# Side-chain swaps in a minibinder against a Leucobacter protein-tyrosine-phosphatase

The site on this Leucobacter protein-tyrosine-phosphatase posed a mixed chemical problem. Its loops presented tyrosine and histidine rings, which offer both packing surface and hydrogen bonds, alongside charged aspartates and exposed backbone. A binder had to cover the rings while accommodating their polar surroundings. All structures and binding effects described here were computed, and none was tested experimentally.

Target sequence: MSTVDPIRPFRISFVCSGNICRSPMGEVVLRSLAEQAGLGERFVVTSRGTHGYHVGDPADPRTLVALAECGYDGSAHRAAQVSPADIEQHDLLIALDRGHERRLRSLGADPRRLSLLTAFDPERPADPDVFDPYYSDQHSFDEVLAQVERSSAVLLDRLVARMEE

Starting binder, 77 residues: SRRERKEELAAEIEALLASGEGFQELKRAAEDLMEELRVTKPTHMKATALLAEYAKGEPESRRAFTAYFRENIKPLV

Predicted starting complex, target first:
């Protein structure tokens, strides 16, 4: 009999600018949803930034507060800058806004493996960009997390459906 | 080119500072320019702190960011 191939998990990364506010929310939320669905070993979820100024930093304290209030734990997150190797290694890249999308395309990302997060938002917002809460207050972080949660739930459903095809 | 990109971003920032409108465009252009220029982390921290105050709309805060940008960031273009 031939060797048994290991299960290869689906690799997905959330990308924003600094990797301290928005994309860590996506990483933590989607990973948690997959684990709750019994699919934790089927997904590898990461996040990255297009800019390098926060590399090595934990998530923004306001991101951590928003996550904790909704039952998530983001304390292990450390910011990392996206590289061409990351782009090659992930099956899907989720950009938080069109600026991140353009930057990923300039680094060689295949458009067939790149989507905006709001493409999965069931509220179908007129603005396709997830608001950058960095220069705002905790309320903005809480609202961004709510958008990330509902979008990630739809995203996970779509990914699960594709696995069954 | 990278040189053209830096000049375009600096010009966009100056136009937005002159109009006093479009904070989301201003912060995006400033963050992108700082990344392109590879400014030091202390410069980035000071600029983003001043941008946070700029967002609140007070004339003194807007002048503070404007002065900082013109003295510490724009000359690197």
């Amino acid at each position: 009999m031939s060797t048994v191939d290991p299960i290869r998990p689906f690799r997905i990364s959330f990308v924003c600018s600094g990797n301290i506010c928005r994309s860590p929310m996506g990483e933590v939320v989607l990973r948690s949803l997959a684990e709750q669905a019994g699919l934790g070993e089927r997904f590898v979820v990461t996040s990255r930034g297009t800019h390098g100024y926060h590399v090595g930093d934990p998530a923004d304290p306001r991101t951590l507060v928003a996550l904790a209030e909704c039952g998530y734990d983001g304390s292990a997150h450390r910011a990392a800058q996206v590289s061409p190797a990351d782009i090659e290694q992930h099956d899907l890249l989720i950009a938080l806004d069109r600026g991140h999308e353009r930057r990923l395309r300039s680094l060689g990302a295949d458009p067939r493996r790149l989507s905006l997060l709001t493409a999965f938002d069931p509220e179908r917002p007129a603005d396709p960009d997830v608001f950058d809460p960095y220069y705002s207050d905790q309320h903005s972080f809480d609202e961004v997390l709510a958008q990330v949660e509902r979008s990630s739930a739809v995203l996970l459903d779509r990914l699960v459906a594709r696995m069954e095809e | 080119s990278r040189r053209e990109r830096k000049e375009e971003l600096a010009a966009e920032i100056e136009a937005l500072l002159a109009s006093g409108e479009g904070f989301q465009e201003l912060k995006r252009a400033a963050e992108d320019l700082m990344e392109e220029l590879r400014v030091t982390k202390p410069t980035h921290m000071k600029a983003t702190a001043l941008l946070a105050e700029y967002a609140k709309g007070e004339p003194e805060s807007r002048r503070a960011f404007t002065a900082y940008f013109r003295e510490n960031i724009k000359p690197l273009v």

The binder initially met the target through helices 2 and 3 and the loop between them. Its Phe23, Lys27, Glu31, Thr48 and Leu51 surrounded target Tyr135, while its Glu35, Val39 and His44 lay against target Tyr53. Each variant was built from, and compared with, the best design so far, called the parent.

## R38G

When R38G was made, predicted binding to the target went up. Binder residue 38, in the connecting loop, only grazed target Tyr53 as either arginine or glycine. The contacts did not explain the gain, although glycine may have eased the turn between helices. This variant became the parent.

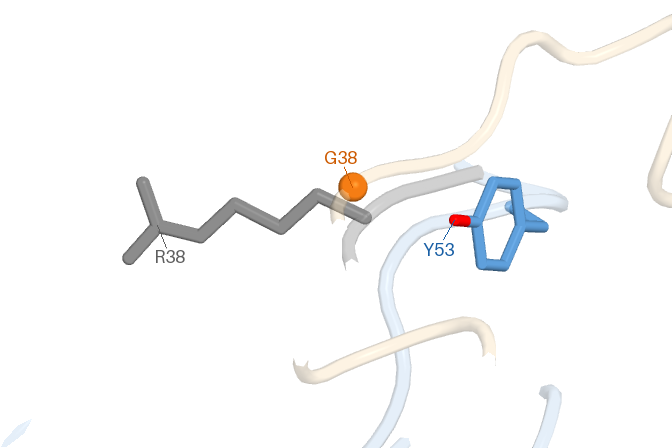
R38G near target Tyr53, with the old side chain gray, the new one orange and target residues blue. Each close-up shows one of several predicted models, with close polar atoms joined by dashes; the description keeps to bonds found in a majority of the models.

## K27A

The predicted affinity conferred by K27A far exceeded that of the parent. In binder helix 2, Lys27 had packed against target Asp132 and Tyr135 and formed a salt bridge with the aspartate. Alanine kept only the Tyr135 contact, and binder Lys41 lost its bridge to target Asp57. However, binder Gln24 now rested on target Phe131 and hydrogen-bonded to the Asp132 backbone, suggesting that the smaller residue let the helix settle more favorably. The swap was carried forward.

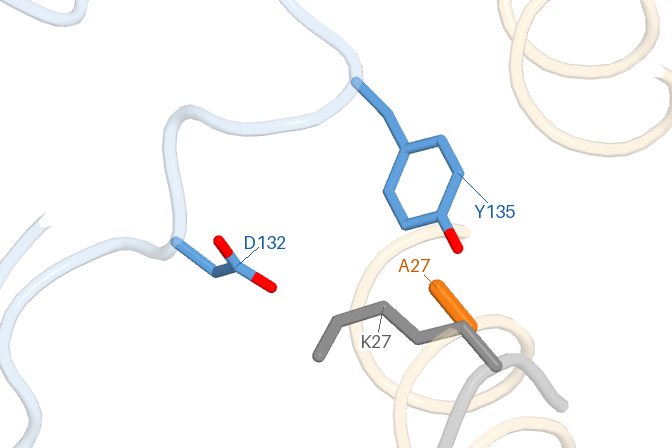
K27A beside target Asp132 and Tyr135.

## E35N

As a variant of the parent, E35N was predicted to be a weaker binder. Glu35, in binder helix 2, had packed on target His51 and hydrogen-bonded to target Gln81 and the Gly52 backbone. Asparagine retained only the packing. It also removed a negative charge, which may have mattered more than the individual bonds. The parent was kept.

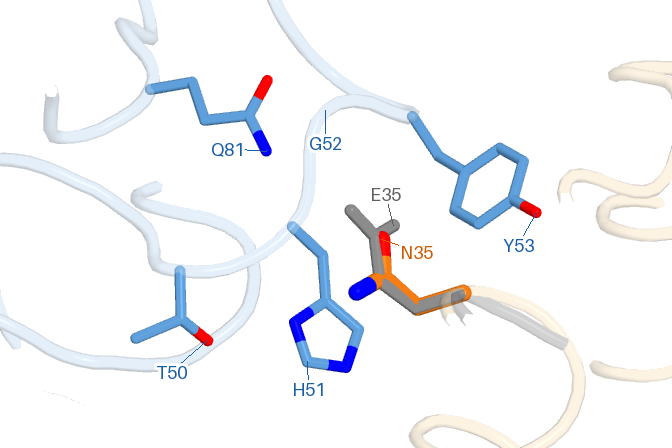
E35N among target His51, Gly52, Tyr53 and Gln81.

## M34F, E35R and A55M

With M34F, E35R and A55M together, the modelled interaction was strongly disfavored. In the parent, the Met34 backbone had bonded to target Tyr53, Glu35 had engaged target His51, Gly52 and Gln81, and helix 3 residue Ala55 had brushed target Tyr135. The variant could not be placed reliably, so its contacts were unknown and no single swap could be blamed. It was dropped.

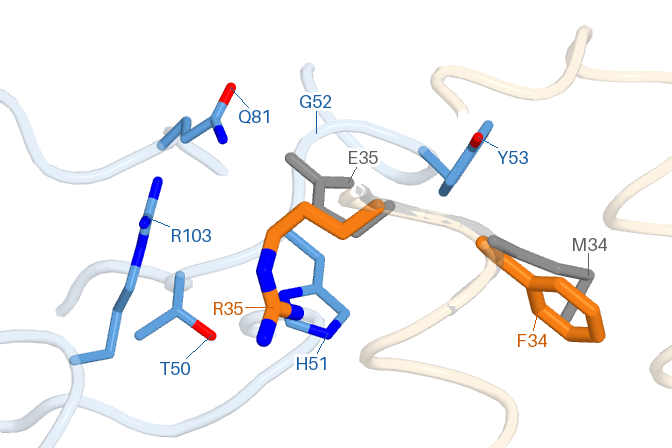
M34F and E35R, overlaid on the parent's pose, near target His51, Tyr53 and Gln81.

## Q24K, R28E and A52G

The complex bearing Q24K, R28E and A52G was predicted to be looser than the parent's. In binder helix 2, Lys24 traded glutamine's contacts with target Phe131 and Asp132 for a salt bridge to target Asp129, close to the like-charged target Arg98. Arg28 had paired with target Asp97, despite nearby target Arg22 and Arg102, whereas Glu28 set acid against acid. Binder residue 52 remained marginal to target Tyr135, and binder Lys41 regained its bridge to target Asp57. Charge repulsion plausibly contributed, but the swaps were not separated and none was retained.

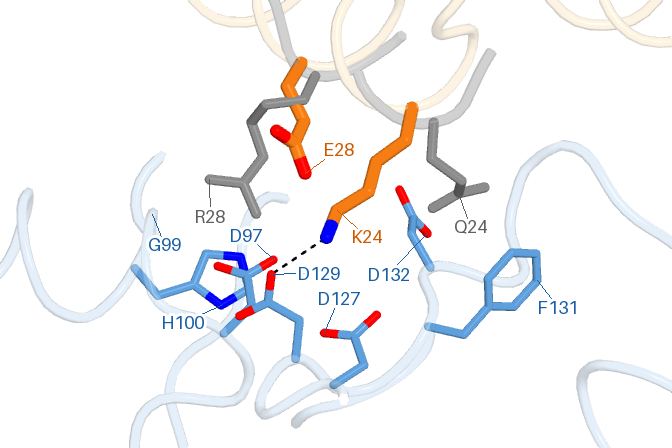
Q24K and R28E near target Asp97, Asp129, Phe131 and Asp132.

## T40S

When T40S was made, predicted binding stayed about the same. This binder loop position had only glancing contact with target Tyr53 before and after, so threonine's methyl group apparently contributed little. The parent was unchanged.

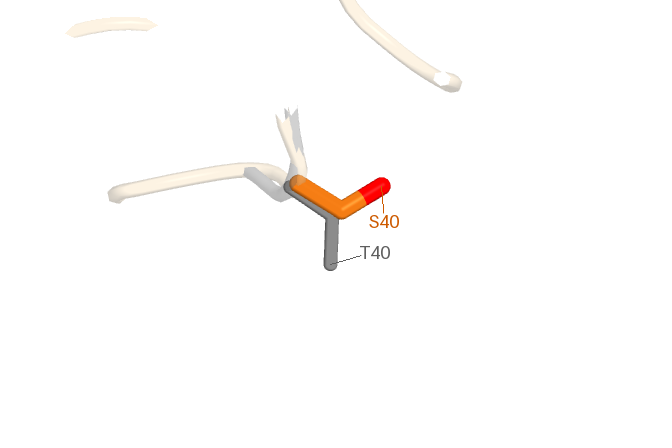
T40S, with no target residue close enough to be drawn.

## R28F

The computed affinity conferred by R28F trailed far behind the parent's. Binder Arg28 lost its salt bridge to target Asp97, and phenylalanine found no lasting contact in its place. A nonpolar ring seemed poorly suited to this charged patch, and the arginine stayed.

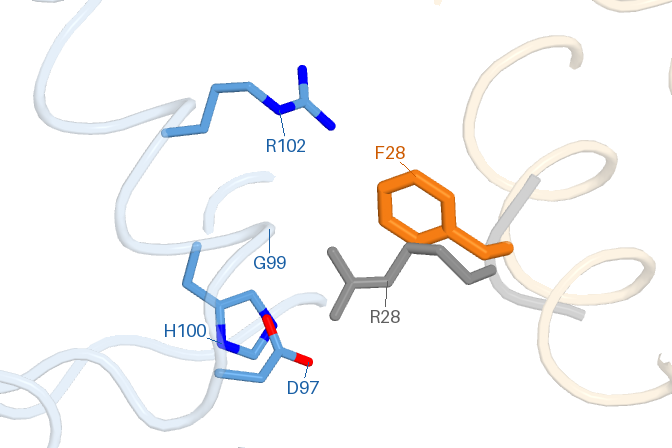
R28F near target Asp97, Gly99, His100 and Arg102.

## Q24M, E31V and E36Y

The variant carrying Q24M, E31V and E36Y was expected to be a far weaker binder. These helix 2 swaps replaced Gln24, which had engaged target Phe131 and Asp132, Glu31, which had hydrogen-bonded to target Tyr135, and Glu36, which had scarcely reached target Arg103. No dependable binding arrangement emerged. The loss of polar anchors was a possible cause, and the variant was discarded.

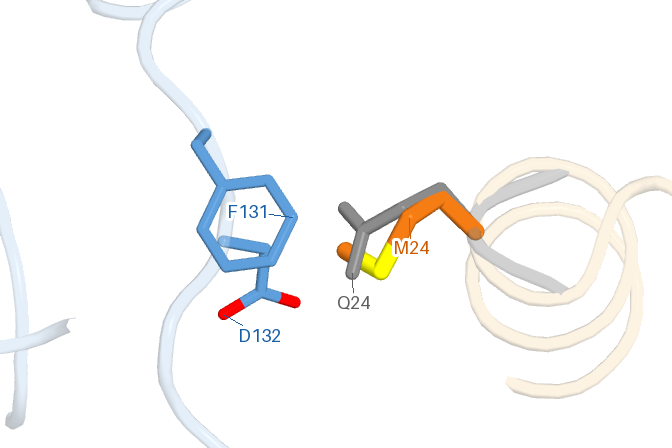
Q24M, overlaid on the parent's pose, near target Phe131 and Asp132.

## E12R, H44Y and T66L

With E12R, H44Y and T66L, the modelled interaction was favored. Binder positions 12 and 66, in helices 1 and 4, made no persistent target contact before or after. In helix 3, Tyr44 packed on target Tyr53 as histidine had, while binder Glu35 gained packing on Tyr53 and binder Ala52 on target Tyr135. The larger ring may have improved the fit, but indirect effects of the other swaps could not be excluded. All three entered the new parent.

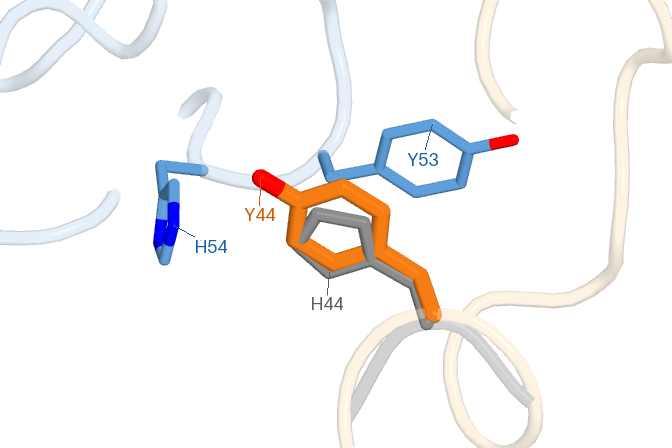
H44Y beside target Tyr53 and His54.

## F23K, E31K and E35A

The complex bearing F23K, E31K and E35A was predicted to be much looser. Binder Lys23 and Ala35 held none of their predecessors' contacts. Binder Lys31 exchanged packing and hydrogen bonding with target Tyr135 for a salt bridge to target Asp132, but approached target Arg22. Binder Arg2 and Arg5 also neared target arginines, and binder Asp32 lost its bond to target His51, on which binder Tyr44 now packed. The new bridge apparently could not offset disruption around both target tyrosines, and the parent was kept.

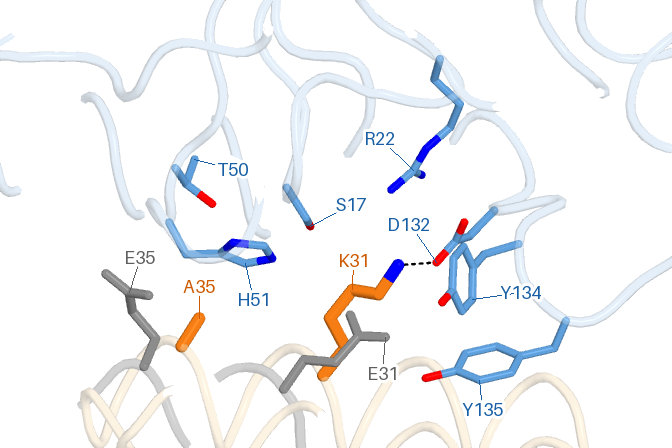
E31K and E35A near target Arg22, His51, Asp132 and Tyr135.

## E35L

When E35L was made, predicted binding went down. Leucine still packed on target His51 but lost glutamate's contacts with target Gly52, Tyr53 and Gln81. Binder Tyr44 gained a hydrogen bond to His51, while binder Gln24 and Asp32 lost their hydrogen bonds and binder Glu31 its packing on target Tyr135. Hydrophobic bulk appeared to be a poor substitute for the acid, and the swap was not kept.

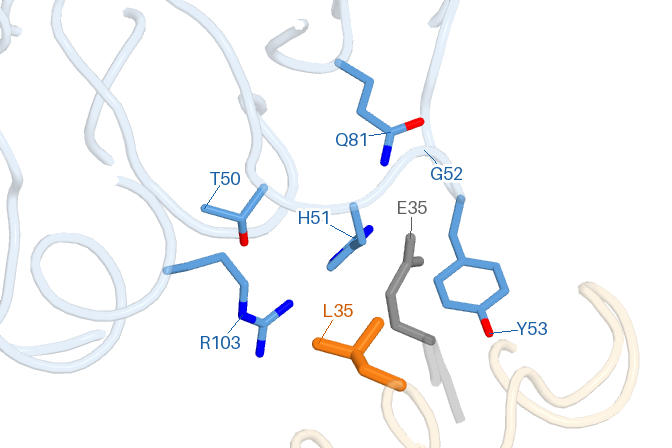
E35L near target His51, Gly52, Tyr53 and Gln81.

## R28M, K41F and T48V

The predicted affinity conferred by R28M, K41F and T48V trailed the parent's. Binder Met28 gave up arginine's bridge to target Asp97 and packing on target Gly99. In binder helix 3, Phe41 still lay on target Tyr53 but lacked lysine's bond to its backbone and bridge to target Asp57. Binder Val48 extended its packing from target Tyr135 to Tyr134, and binder Tyr44 bonded to target His54, while binder Glu35 slipped off Tyr53. The lost charge pairs probably outweighed the gains, and the parent stood.

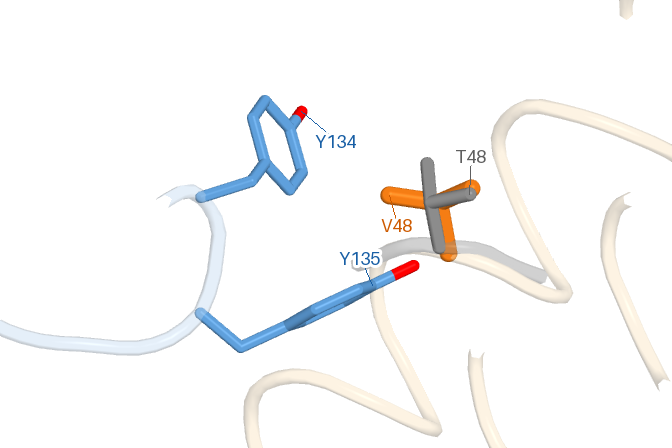
T48V beside target Tyr134 and Tyr135.

## E35K

As a variant of the parent, E35K was predicted to be a much weaker binder. Lysine kept only the packing on target His51, and the surrounding contacts shifted as they had with leucine. The steeper decline therefore suggested a penalty for positive charge at this binder position. Glutamate was retained.

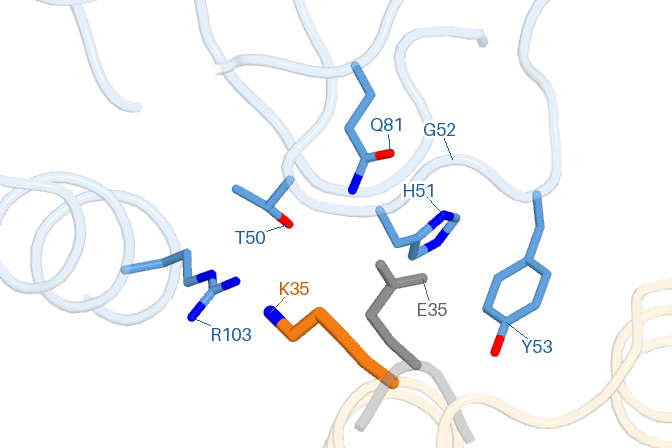
E35K near target His51, Gln81 and Arg103.

## R28Q, E35R and A55G

With R28Q, E35R and A55G, the modelled interaction was heavily disfavored. None of the new binder residues held a stable target contact, so the Asp97 bridge and the network around target His51 disappeared. Binder Gln24, Asp32 and Ala52 lost contacts too. This agreed with the single swaps at positions 28 and 35, although blame could not be apportioned. The variant was set aside.

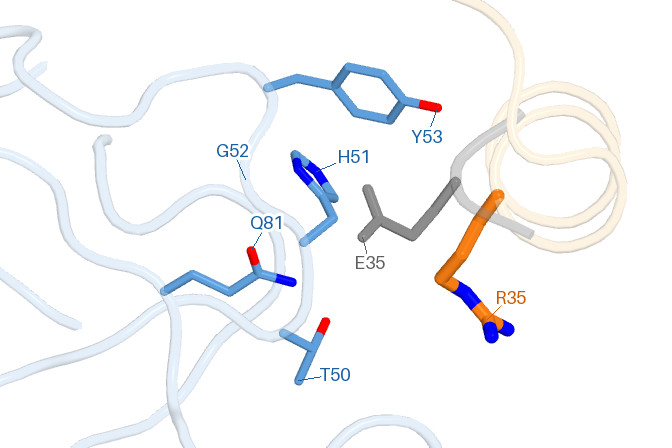
E35R near target His51, Gly52, Tyr53 and Gln81.

## F23Y

The complex bearing F23Y was predicted to be looser than the parent's. Either ring in binder helix 2 packed on target Tyr135, but with tyrosine, binder Ala52 no longer did. The added hydroxyl gained no hydrogen bond and may have disturbed this cluster. Phenylalanine remained.

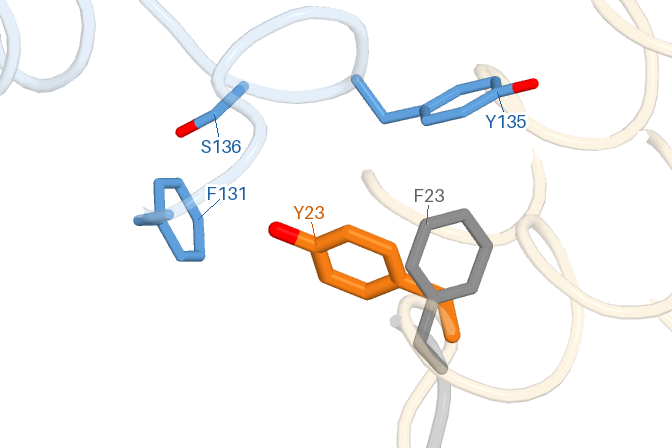
F23Y beside target Phe131, Tyr135 and Ser136.

## E31L

When E31L was made, predicted binding fell sharply. Binder Glu31 had packed on and hydrogen-bonded to target Tyr135, despite lying near the like-charged target Asp132. Leucine instead contacted target His51. Binder Tyr44 engaged target His54, while binder Glu35 and Lys41 stopped packing on target Tyr53. The Tyr135 contacts seemed worth more than relief from repulsion, and the swap was dropped.

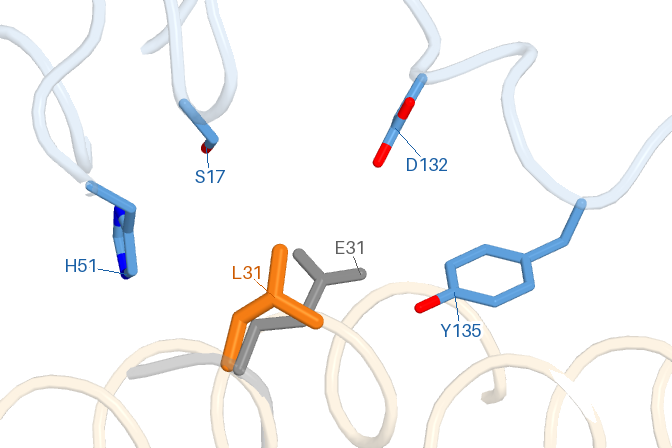
E31L among target Ser17, His51, Asp132 and Tyr135.

## E35D

The computed affinity conferred by E35D roughly equalled the parent's. Aspartate kept only the packing on target His51, losing glutamate's hydrogen bonds and Tyr53 contact, and binder Ala52 came off target Tyr135. Because asparagine had made the same lone contact yet fallen behind its own parent, negative charge appeared more important here than those bonds. The parent was kept.

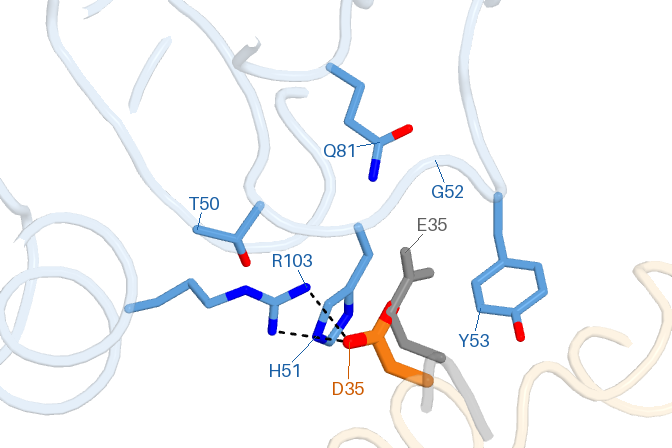
E35D near target His51, Gly52, Tyr53 and Gln81.

## The resulting design and the target's preferences

The best design combined E12R, K27A, R38G, H44Y and T66L. It had a confidently modelled interface and was predicted to bind far better than the starting binder.

Final binder: SRRERKEELAARIEALLASGEGFQELARAAEDLMEELGVTKPTYMKATALLAEYAKGEPESRRAFLAYFRENIKPLV

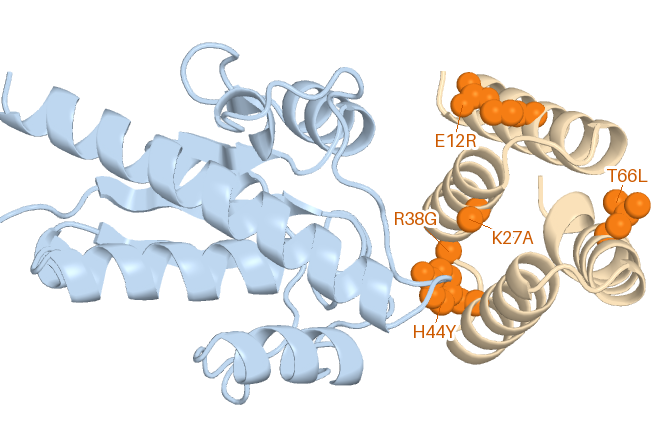
The final complex, with the target pale blue, the binder pale orange and side chains differing from the start as orange spheres.

The predictions favored enclosing target Tyr135 with binder Phe23, a small Ala27 and a hydrogen-bonding Glu31, supported by Thr48, Leu51 and Ala52, which were not varied alone. Around target Tyr53, the best design used Val39, Lys41 and Tyr44, with glycine favored at nearby loop position 38. Beside target His51, binder position 35 called for an acid, either glutamate or aspartate, and binder Asp32 supplied a hydrogen bond. Binder Arg28 was favored opposite target Asp97, while binder Gln24 and Lys41 provided polar links to the target's Asp132 backbone and Asp57, respectively.

The predictions argued against lysine at binder position 27, a hydroxyl on the ring at 23, hydrophobic replacements at 28 or 31, and neutral or especially positive side chains at 35.